Client: The target is an acetyltransferase from Micrococcales: MEFPSQISIGNNVFLNRGTLLTARAPISVGDDCLIGPYSIVNSGDHSFDTLDTPIRKQKHKFSAISIGRDVWIGAHVTILRGVTIGDGAVIAAGSVVRDDVSPKTVVAGVPARPVKLRGE

The starting minibinder is: MLSSLELPYRLPNFPDVPLEEFTERIRERLERRLEEFSRETPYVFEPELEIYTEGGVEWVAIGVRVNRKQ

Predicted structure:
């Protein structure tokens, strides 16, 4: 079995049971990250831009995901293509992250939105 | 999906033993599987299991610590 070449993981990264990294474009995870159980990081997507073609036949969209250092991703989180998560961010359990997350920012929800800065 | 990372572990059968002994058996099995998996990667994967109590029930947290090979 060959390790996926598009996935780069730093040091001291904790992956809880059930985590899935699916790299259709590069996925990077910085040092000291914690990824909660059953969370998914997926750098690919199906297009659904047209109505005259079944979704399964429409082309894929790929965009890299970058997760910084010291990021805590909760349980059952989905990180979507093209997202950059800044250093020290916290992603609350159950969130779907569609947009970039600024450093040291706590986000929550579907879609995830900033709720506070870390330490507040 | 041409490229995915899903760590190669599965739950063993549940013997009738104390939870700490059960957890150690799981750890040993995971260590062997992760060692085999690690051989084809630039990483070292080490299982981490923790017993904790919540709501009067004992639970086992299961995960893997990842470091790059030297």
């Amino acid at each position: 079995m060959e390790f996926p070449s598009q996935i780069s993981i730093g040091n001291n990264v904790f992956l809880n049971r059930g985590t899935l990294l699916t790299a259709r474009a590069p996925i990077s995870v910085g040092d000291d990250c914690l990824i909660g159980p059953y969370s998914i990081v997926n750098s690919g997507d199906h297009s659904f831009d047209t109505l005259d073609t079944p979704i399964r036949k429409q082309k894929h969209k790929f965009s890299a995901i970058s997760i910084g250092r010291d990021v805590w991703i909760g349980a059952h989180v989905t990180i979507l293509r093209g997202v950059t998560i800044g250093d020290g961010a916290v992603i609350a359990a159950g969130s779907v992250v569609r947009d970039d997350v600024s450093p040291k920012t706590v986000v929550a929800g579907v879609p995830a939105r900033p709720v506070k800065l870390r330490g507040e | 999906m041409l490229s995915s990372l899903e760590l190669p572990y599965r739950l063993p059968n549940f013997p009738d033993v104390p939870l700490e002994e059960f957890t150690e058996r799981i750890r040993e099995r995971l260590e062997r599987r992760l060692e085999e998996f690690s051989r084809e990667t630039p990483y070292v994967f080490e299982p981490e299991l923790e017993i904790y109590t919540e709501g009067g029930v004992e639970w086992v947290a299961i995960g893997v610590r990842v470091n790059r090979k030297q």

Consultant: Every structure and every effect on binding discussed here is computed rather than measured.

Client: What happens with the binder replacements L7I, Y9P and Y52L?

Consultant: The design comes out behind the start in the prediction, so the start remains our reference. Originally, Leu7 in the binder's first strand lies against target Leu15, loop residue Tyr9 hydrogen-bonds to the backbone of target Arg17 and Gly18, and second-strand Tyr52 has no lasting contact. The variant cannot be placed reliably. Proline lacks both tyrosine's hydroxyl and a backbone NH, which may matter, but no replacement is isolated.

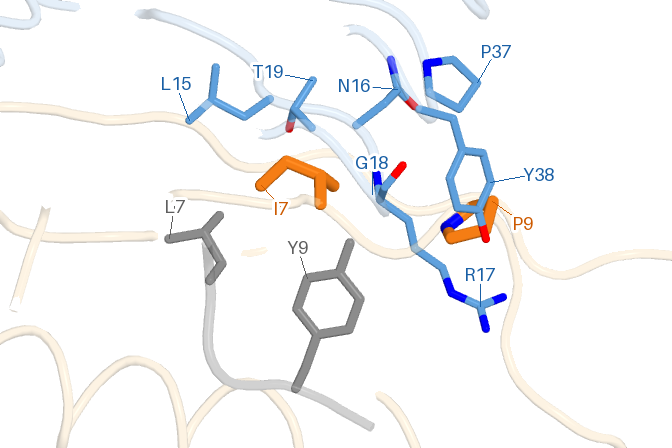
Y9P and L7I overlaid on the earlier pose near target Leu15 to Thr19 and Tyr38, with old side chains gray, new ones orange and target residues blue. These views use one predicted model apiece and draw its polar contacts as dashes; the text goes by what most predictions agree on, which may be fewer bonds.

Client: What about S3N with S4R?

Consultant: They come out about level in the prediction, and the reference stays. Binder Asn3, in the opening loop, keeps serine's backbone pairing with target Ala23. In the first strand, Arg4 rests against target Leu20, which serine only grazed. Binder Leu2 gains backbone bonds to target Ser5 through Ile7, but binder Tyr9 and Leu11 stop leaning on target Arg17, so gains and losses may cancel.

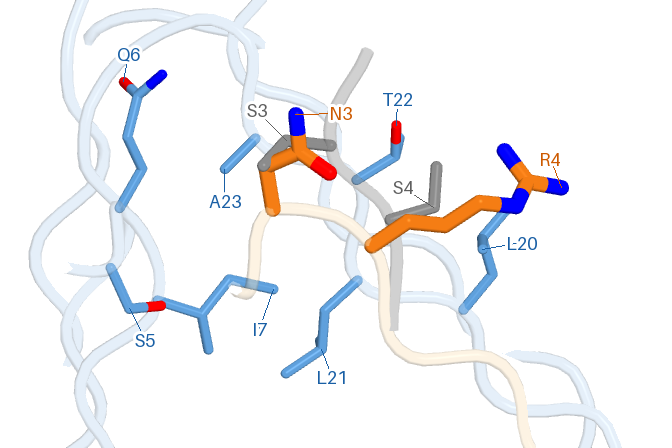
S3N and S4R beside target Ser5 to Ile7 and Leu20 to Ala23.

Client: And S3N with A61G?

Consultant: This pair comes out ahead in the prediction and becomes the reference. Asn3 again pairs with target Ala23, while third-strand Gly61 just brushes target Arg17, where alanine had no regular contact. Binder Leu7 and Pro8 gain backbone bonds to target Thr19 and Gly18, and Glu6 meets target Leu20. Better strand pairing plausibly outweighs some lost packing around target Arg17.

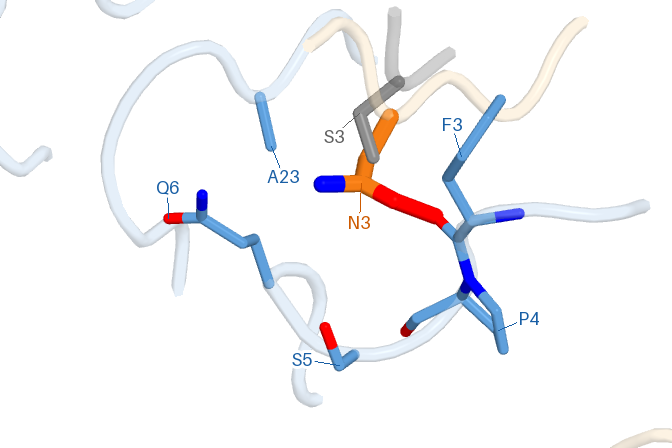
S3N near target Phe3 to Gln6 and Ala23.

Client: How do E6H, V64A and R68Y fare?

Consultant: They fall far behind in the prediction and are dropped. In the reference, first-strand Glu6 touches target Leu20. On the third strand, Val64 pairs with the backbone of target Leu15, and Arg68 lies along target Gly10 and Asn11. No dependable pose emerges for the variant. Alanine favors strands less than valine does, a possible cause among several.

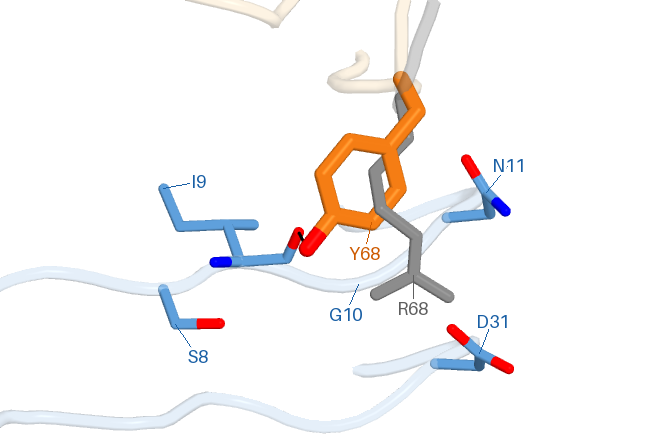
R68Y by target Ser8 to Asn11 and Asp31.

Client: What do S4R and L7I do together?

Consultant: The prediction puts them ahead, giving a new reference. Binder Arg4 reaches target Leu20. Ile7 keeps leucine's contacts with target Leu15 and Thr19, adds packing against Asn16 and Arg17, and bonds to the Gly18 backbone. Binder Leu2 also pairs with target Gln6 and Ile7. Isoleucine's branching near the backbone suits a strand, which may tighten this edge, though the credit cannot be divided.

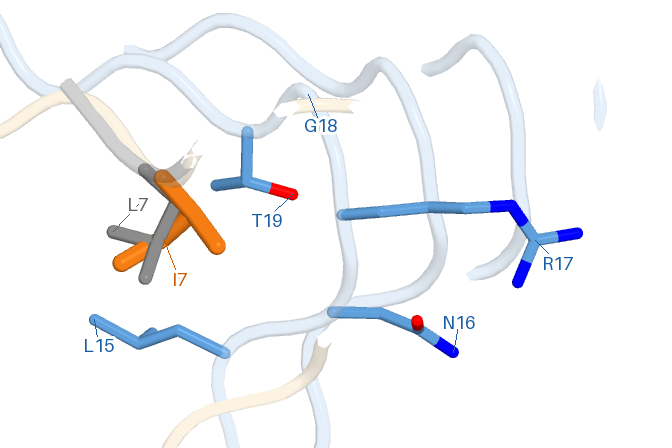
L7I against target Leu15 to Thr19.

Client: Suppose we take E50I and R65I.

Consultant: That design comes out behind in the prediction and is set aside. Second-strand Glu50 forms a salt bridge with target Arg17, whereas isoleucine there merely skims target Phe14. Third-strand Arg65 hydrogen-bonds to target Asn12 and covers Phe14, and Ile65 keeps only the Phe14 contact. Both positions lose polar partners, the likely cost.

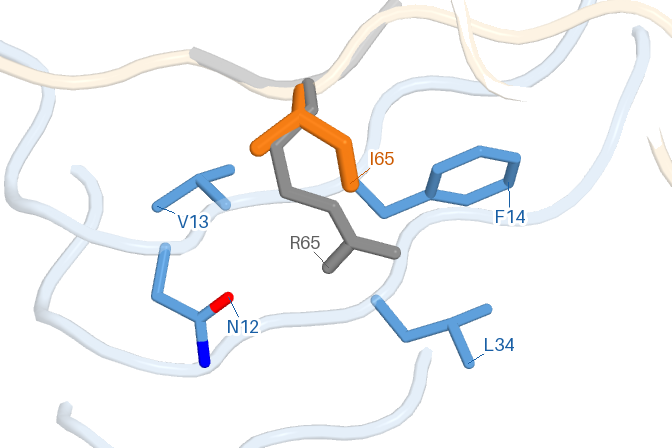
R65I near target Asn12, Val13 and Phe14.

Client: What about R4L, N67S and R68Q?

Consultant: They land far behind in the prediction, leaving the reference unchanged. On the third strand, Ser67 still bonds to the backbone of target Asn12, and Gln68 preserves arginine's bonds to target Ile9 and Asn11. However, Leu4 loses target Leu20, the binder shifts, and its Leu2 unpairs from target Gln6 and Ile7. The damage seems concentrated at the binder's N-terminus.

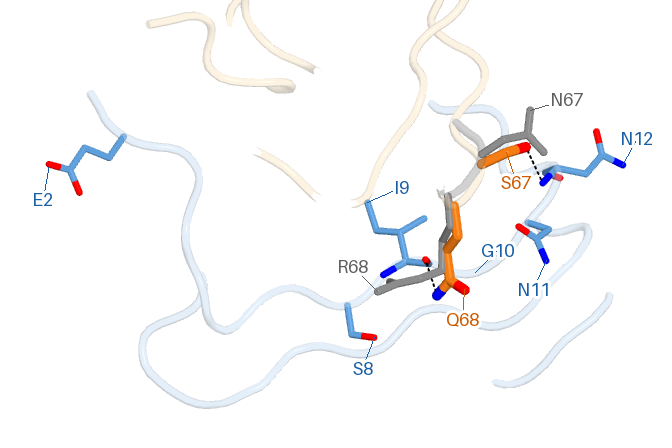
R68Q and N67S beside target Ser8 to Asn12.

Client: And M1G, R10P and F14E?

Consultant: These loop replacements come out far ahead in the prediction, and all enter the reference. Binder Met1 sat against target Pro4; Gly1 instead pairs with the backbone of target Phe3. Pro10 nestles against target Arg17 and Tyr38, where arginine made no consistent contact. Binder position 14 stays off the interface. Glycine's flexibility may help the terminus pair, while proline may steady its loop and supply a compact nonpolar surface.

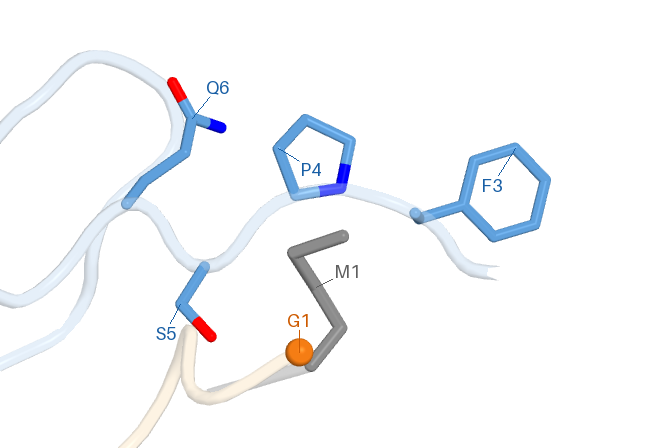
M1G alongside target Phe3 to Gln6.

Client: How about R4Y, E48D and I62T?

Consultant: In the prediction they come out behind, so none is kept. Binder Tyr4 retains target Leu20 and adds Thr22, and second-strand Asp48 touches target Phe14 as glutamate did. But third-strand Thr62 loses isoleucine's backbone pairing with target Arg17, and binder Leu5 leaves target Leu15. The extra surface contact apparently cannot offset those losses.

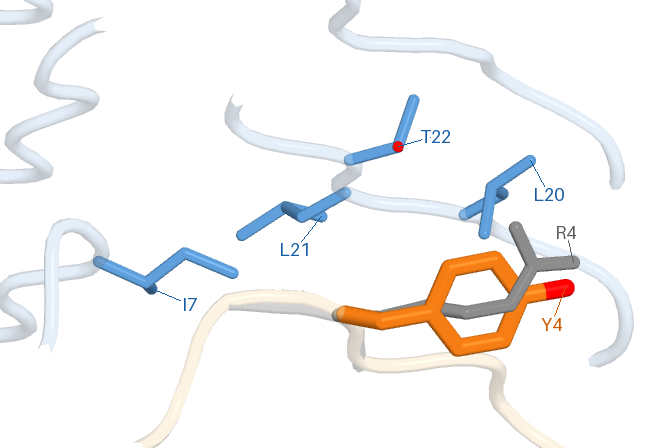
R4Y near target Ile7 and Leu20 to Thr22.

Client: What comes of P8D, E48L and R65K?

Consultant: The design trails far behind in the prediction, and the reference stands. Loop residue Asp8 loses proline's backbone bond to target Gly18, while binder Tyr9 leaves target Gly18 and Tyr38, and Pro10 leaves Arg17. Leu48 still meets target Phe14. Lys65 touches target Asn12 and Phe14 without arginine's hydrogen bond. Pro8 may hold the loop in shape, and positive charge alone may not suffice at 65.

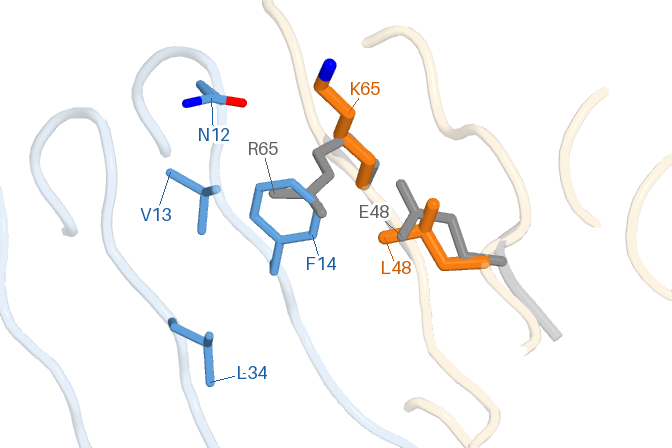
R65K and E48L near target Asn12 to Phe14.

Client: What if we use R4H, Y9V and I62L?

Consultant: They come out far behind in the prediction and are discarded. Binder His4 keeps target Leu20 and adds a hydrogen bond to Thr22, and Leu62 preserves the pairing with target Arg17. Val9, though, scarcely reaches target Gly18 and Tyr38, which tyrosine's ring covered. That lost coverage is the most visible explanation.

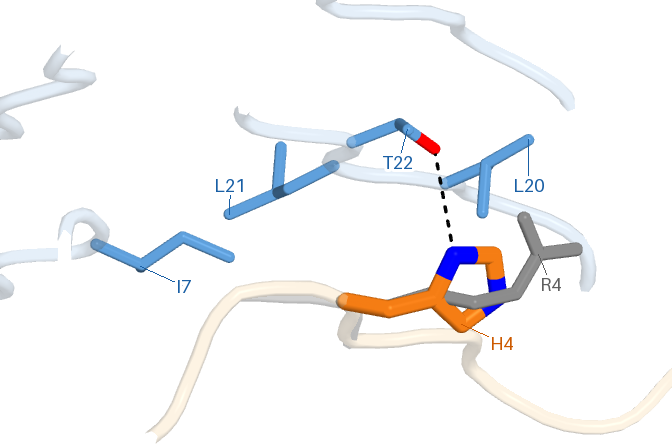
R4H beside target Ile7 and Leu20 to Thr22.

Client: And I7N, R65M and N67S?

Consultant: The prediction places them far behind, so we keep the reference. Binder Asn7 hydrogen-bonds to the backbone of target Leu15 and Asn16, but gives up isoleucine's packing there and its Gly18 pairing. Met65 spreads over target Asn12 to Phe14 without the hydrogen bond, and Ser67 keeps its Asn12 bond. Binder Leu5 also loses packing with target Leu21. New polar bonds seem a poor substitute for nonpolar contact here.

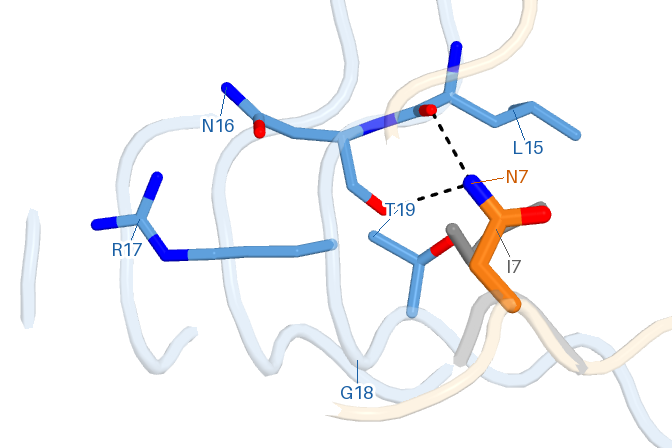
I7N next to target Leu15 to Thr19.

Client: How do G1N, I7V and Y9W turn out?

Consultant: Far behind in the prediction, and none carries forward. Asn1 loses target Phe3, Val7 loses the stretch from target Leu15 to Thr19, and Trp9 loses target Gly18 and Tyr38. The binder shifts, and its Leu2 unpairs. Valine may be too small or tryptophan too large, but the movement obscures individual effects.

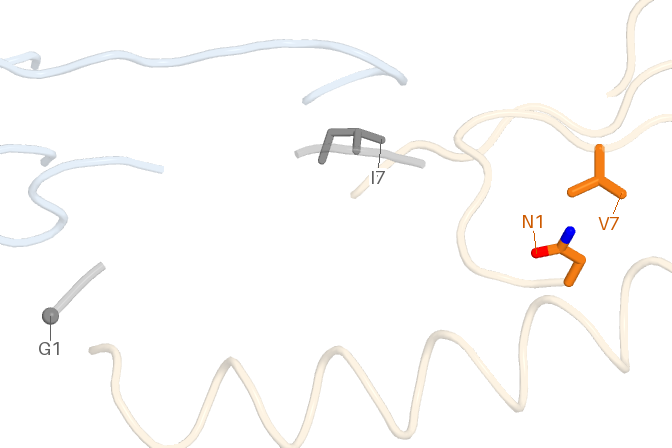
I7V and G1N with the old binder overlaid on the new pose, where no target residue is near enough to draw.

Client: What about R4N with R65F?

Consultant: This pair also comes out far behind in the prediction and is left out. Binder Asn4 no longer reaches target Leu20. Phe65 touches target Phe14 but abandons Asn12. The pose moves, and binder Leu2 loses its bonds to target Ser5 through Ile7. Arginine's long stem and polar tip may be useful at either site.

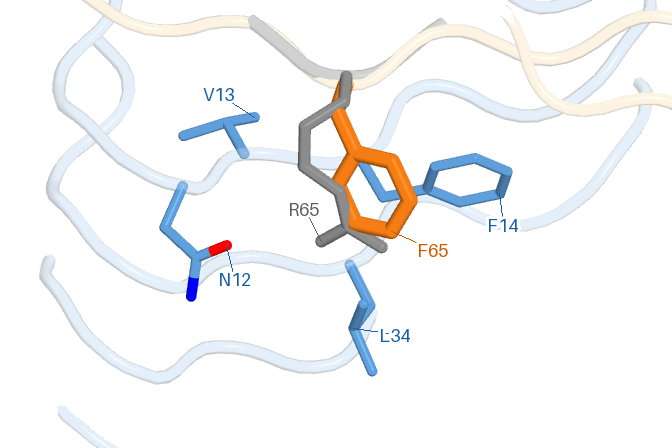
R65F by target Asn12, Val13 and Phe14.

Client: And L2E with I7F?

Consultant: The reference holds, as these finish far behind in the prediction. In the opening loop, Glu2 loses leucine's backbone bonds and its packing against target Ile7, a nonpolar neighbor ill suited to a charge. Binder Phe7 keeps target Leu15 and Thr19 but loses Asn16 to Gly18, suggesting that a ring fits less well than isoleucine.

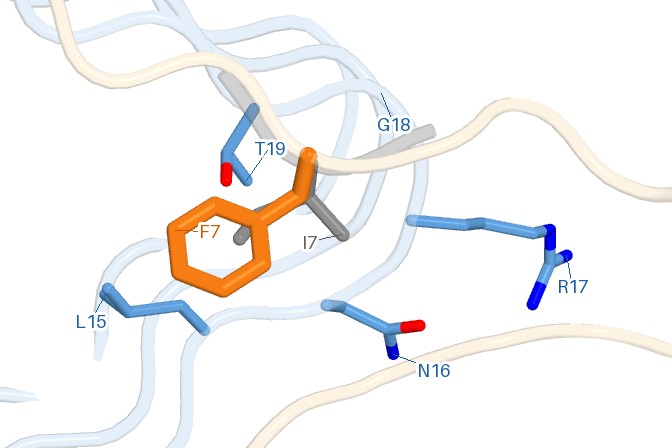
I7F beside target Leu15 to Thr19.

Client: What do N3P and R68I give?

Consultant: A design far behind in the prediction, which we pass over. Binder Pro3 loses asparagine's bonds to target Gln6 and Ala23, perhaps because proline has no hydrogen-bond donor. Ile68 stays by target Gly10 and Asn11 but forfeits arginine's bond to Ile9 and salt bridge with Asp31. The binder shifts, again unpairing its Leu2.

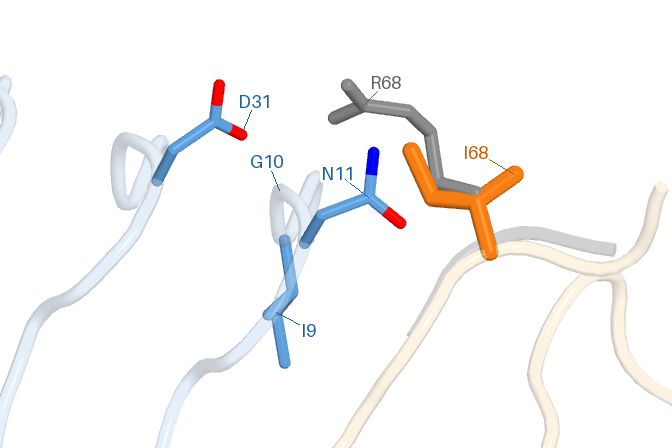
R68I near target Ile9 to Asn11 and Asp31.

Client: How about L5F, I7R and V66I?

Consultant: They come out far behind in the prediction, so the reference is unchanged. Third-strand Ile66 reproduces valine's contacts, including target Ile9 and Leu15. First-strand Phe5 keeps target Leu15 but loses both packing and pairing with Leu21, while Arg7 has no stable contact left. Binder Leu2 unpairs too. Bulk and charge in the first strand are the likelier causes.

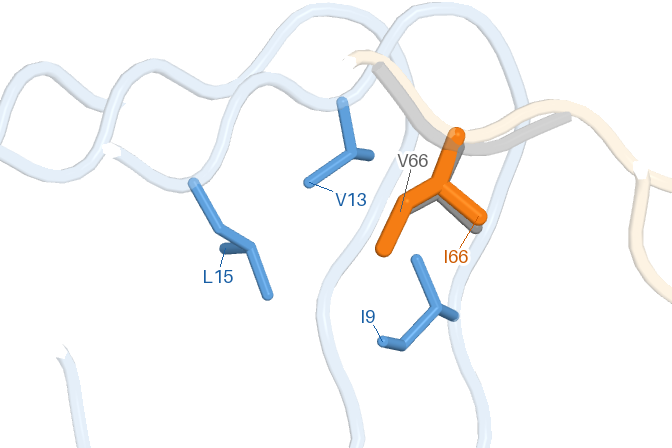
V66I among target Ile9, Val13 and Leu15.

Client: And L11I, E46T and Y52L?

Consultant: These come out ahead in the prediction and become the reference. Binder positions 11, in a loop, and 46, in the second strand, have no persistent target contact before or after. Leu52 rests against target Arg17 as tyrosine did. Binder Arg68 gains a hydrogen bond to target Ser8 and loses its Gly10 contact. These small differences do not explain the improvement.

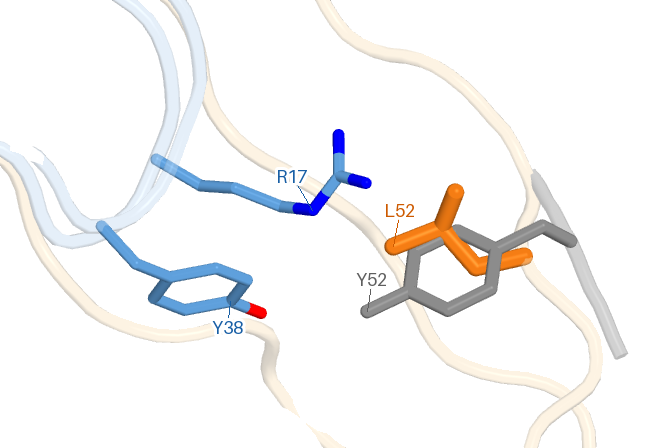
Y52L near target Arg17 and Tyr38.

Client: Which design is best overall?

Consultant: That last one, far ahead of the start in the prediction and with a confidently modelled interface. It carries M1G, S3N, S4R, L7I, R10P, L11I, F14E, E46T, Y52L and A61G.

Its sequence is: GLNRLEIPYPIPNEPDVPLEEFTERIRERLERRLEEFSRETPYVFTPELEILTEGGVEWVGIGVRVNRKQ

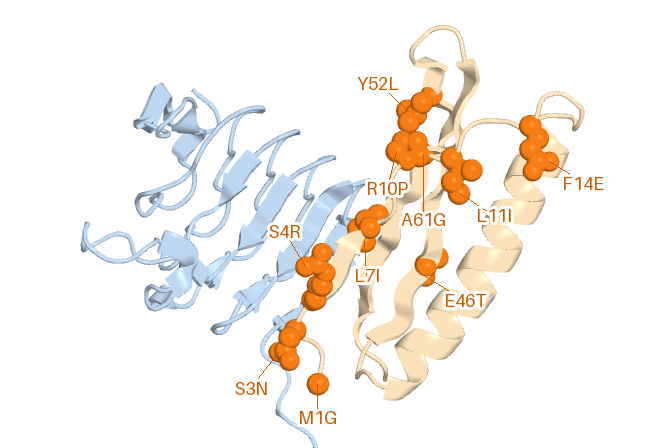
The final complex, with the target pale blue, the binder pale orange and side chains that differ from the start as orange spheres.

Client: What does this target want from a binder?

Consultant: The predictions favor backbone pairing along two stretches: binder residues 1 to 8 with target Phe3 to Ile7 and Gly18 to Ala23, and binder residues 62 to 68 with target Asn11 to Arg17. Replacements came in groups, so individual preferences are inferences.

On the binder, the predictions favor medium aliphatic side chains at Leu2, Leu5, Ile7 and Val66, facing target Ile7, Ile9, Leu15 and Leu21. They also favor a flexible Gly1, a hydrogen-bonding Asn3, a long Arg4 over target Leu20, and the Pro8, Tyr9, Pro10 loop across target Arg17, Gly18 and Tyr38. Polar support comes from acidic Glu50 opposite target Arg17, and from Arg65 and Arg68 near target Ser8 to Asn12.

They argue against charge at binder positions 2 and 7, rings at 5 and 7, proline at 3, replacing Tyr9 or Arg65, and anything that peels the binder's N-terminus away from the target.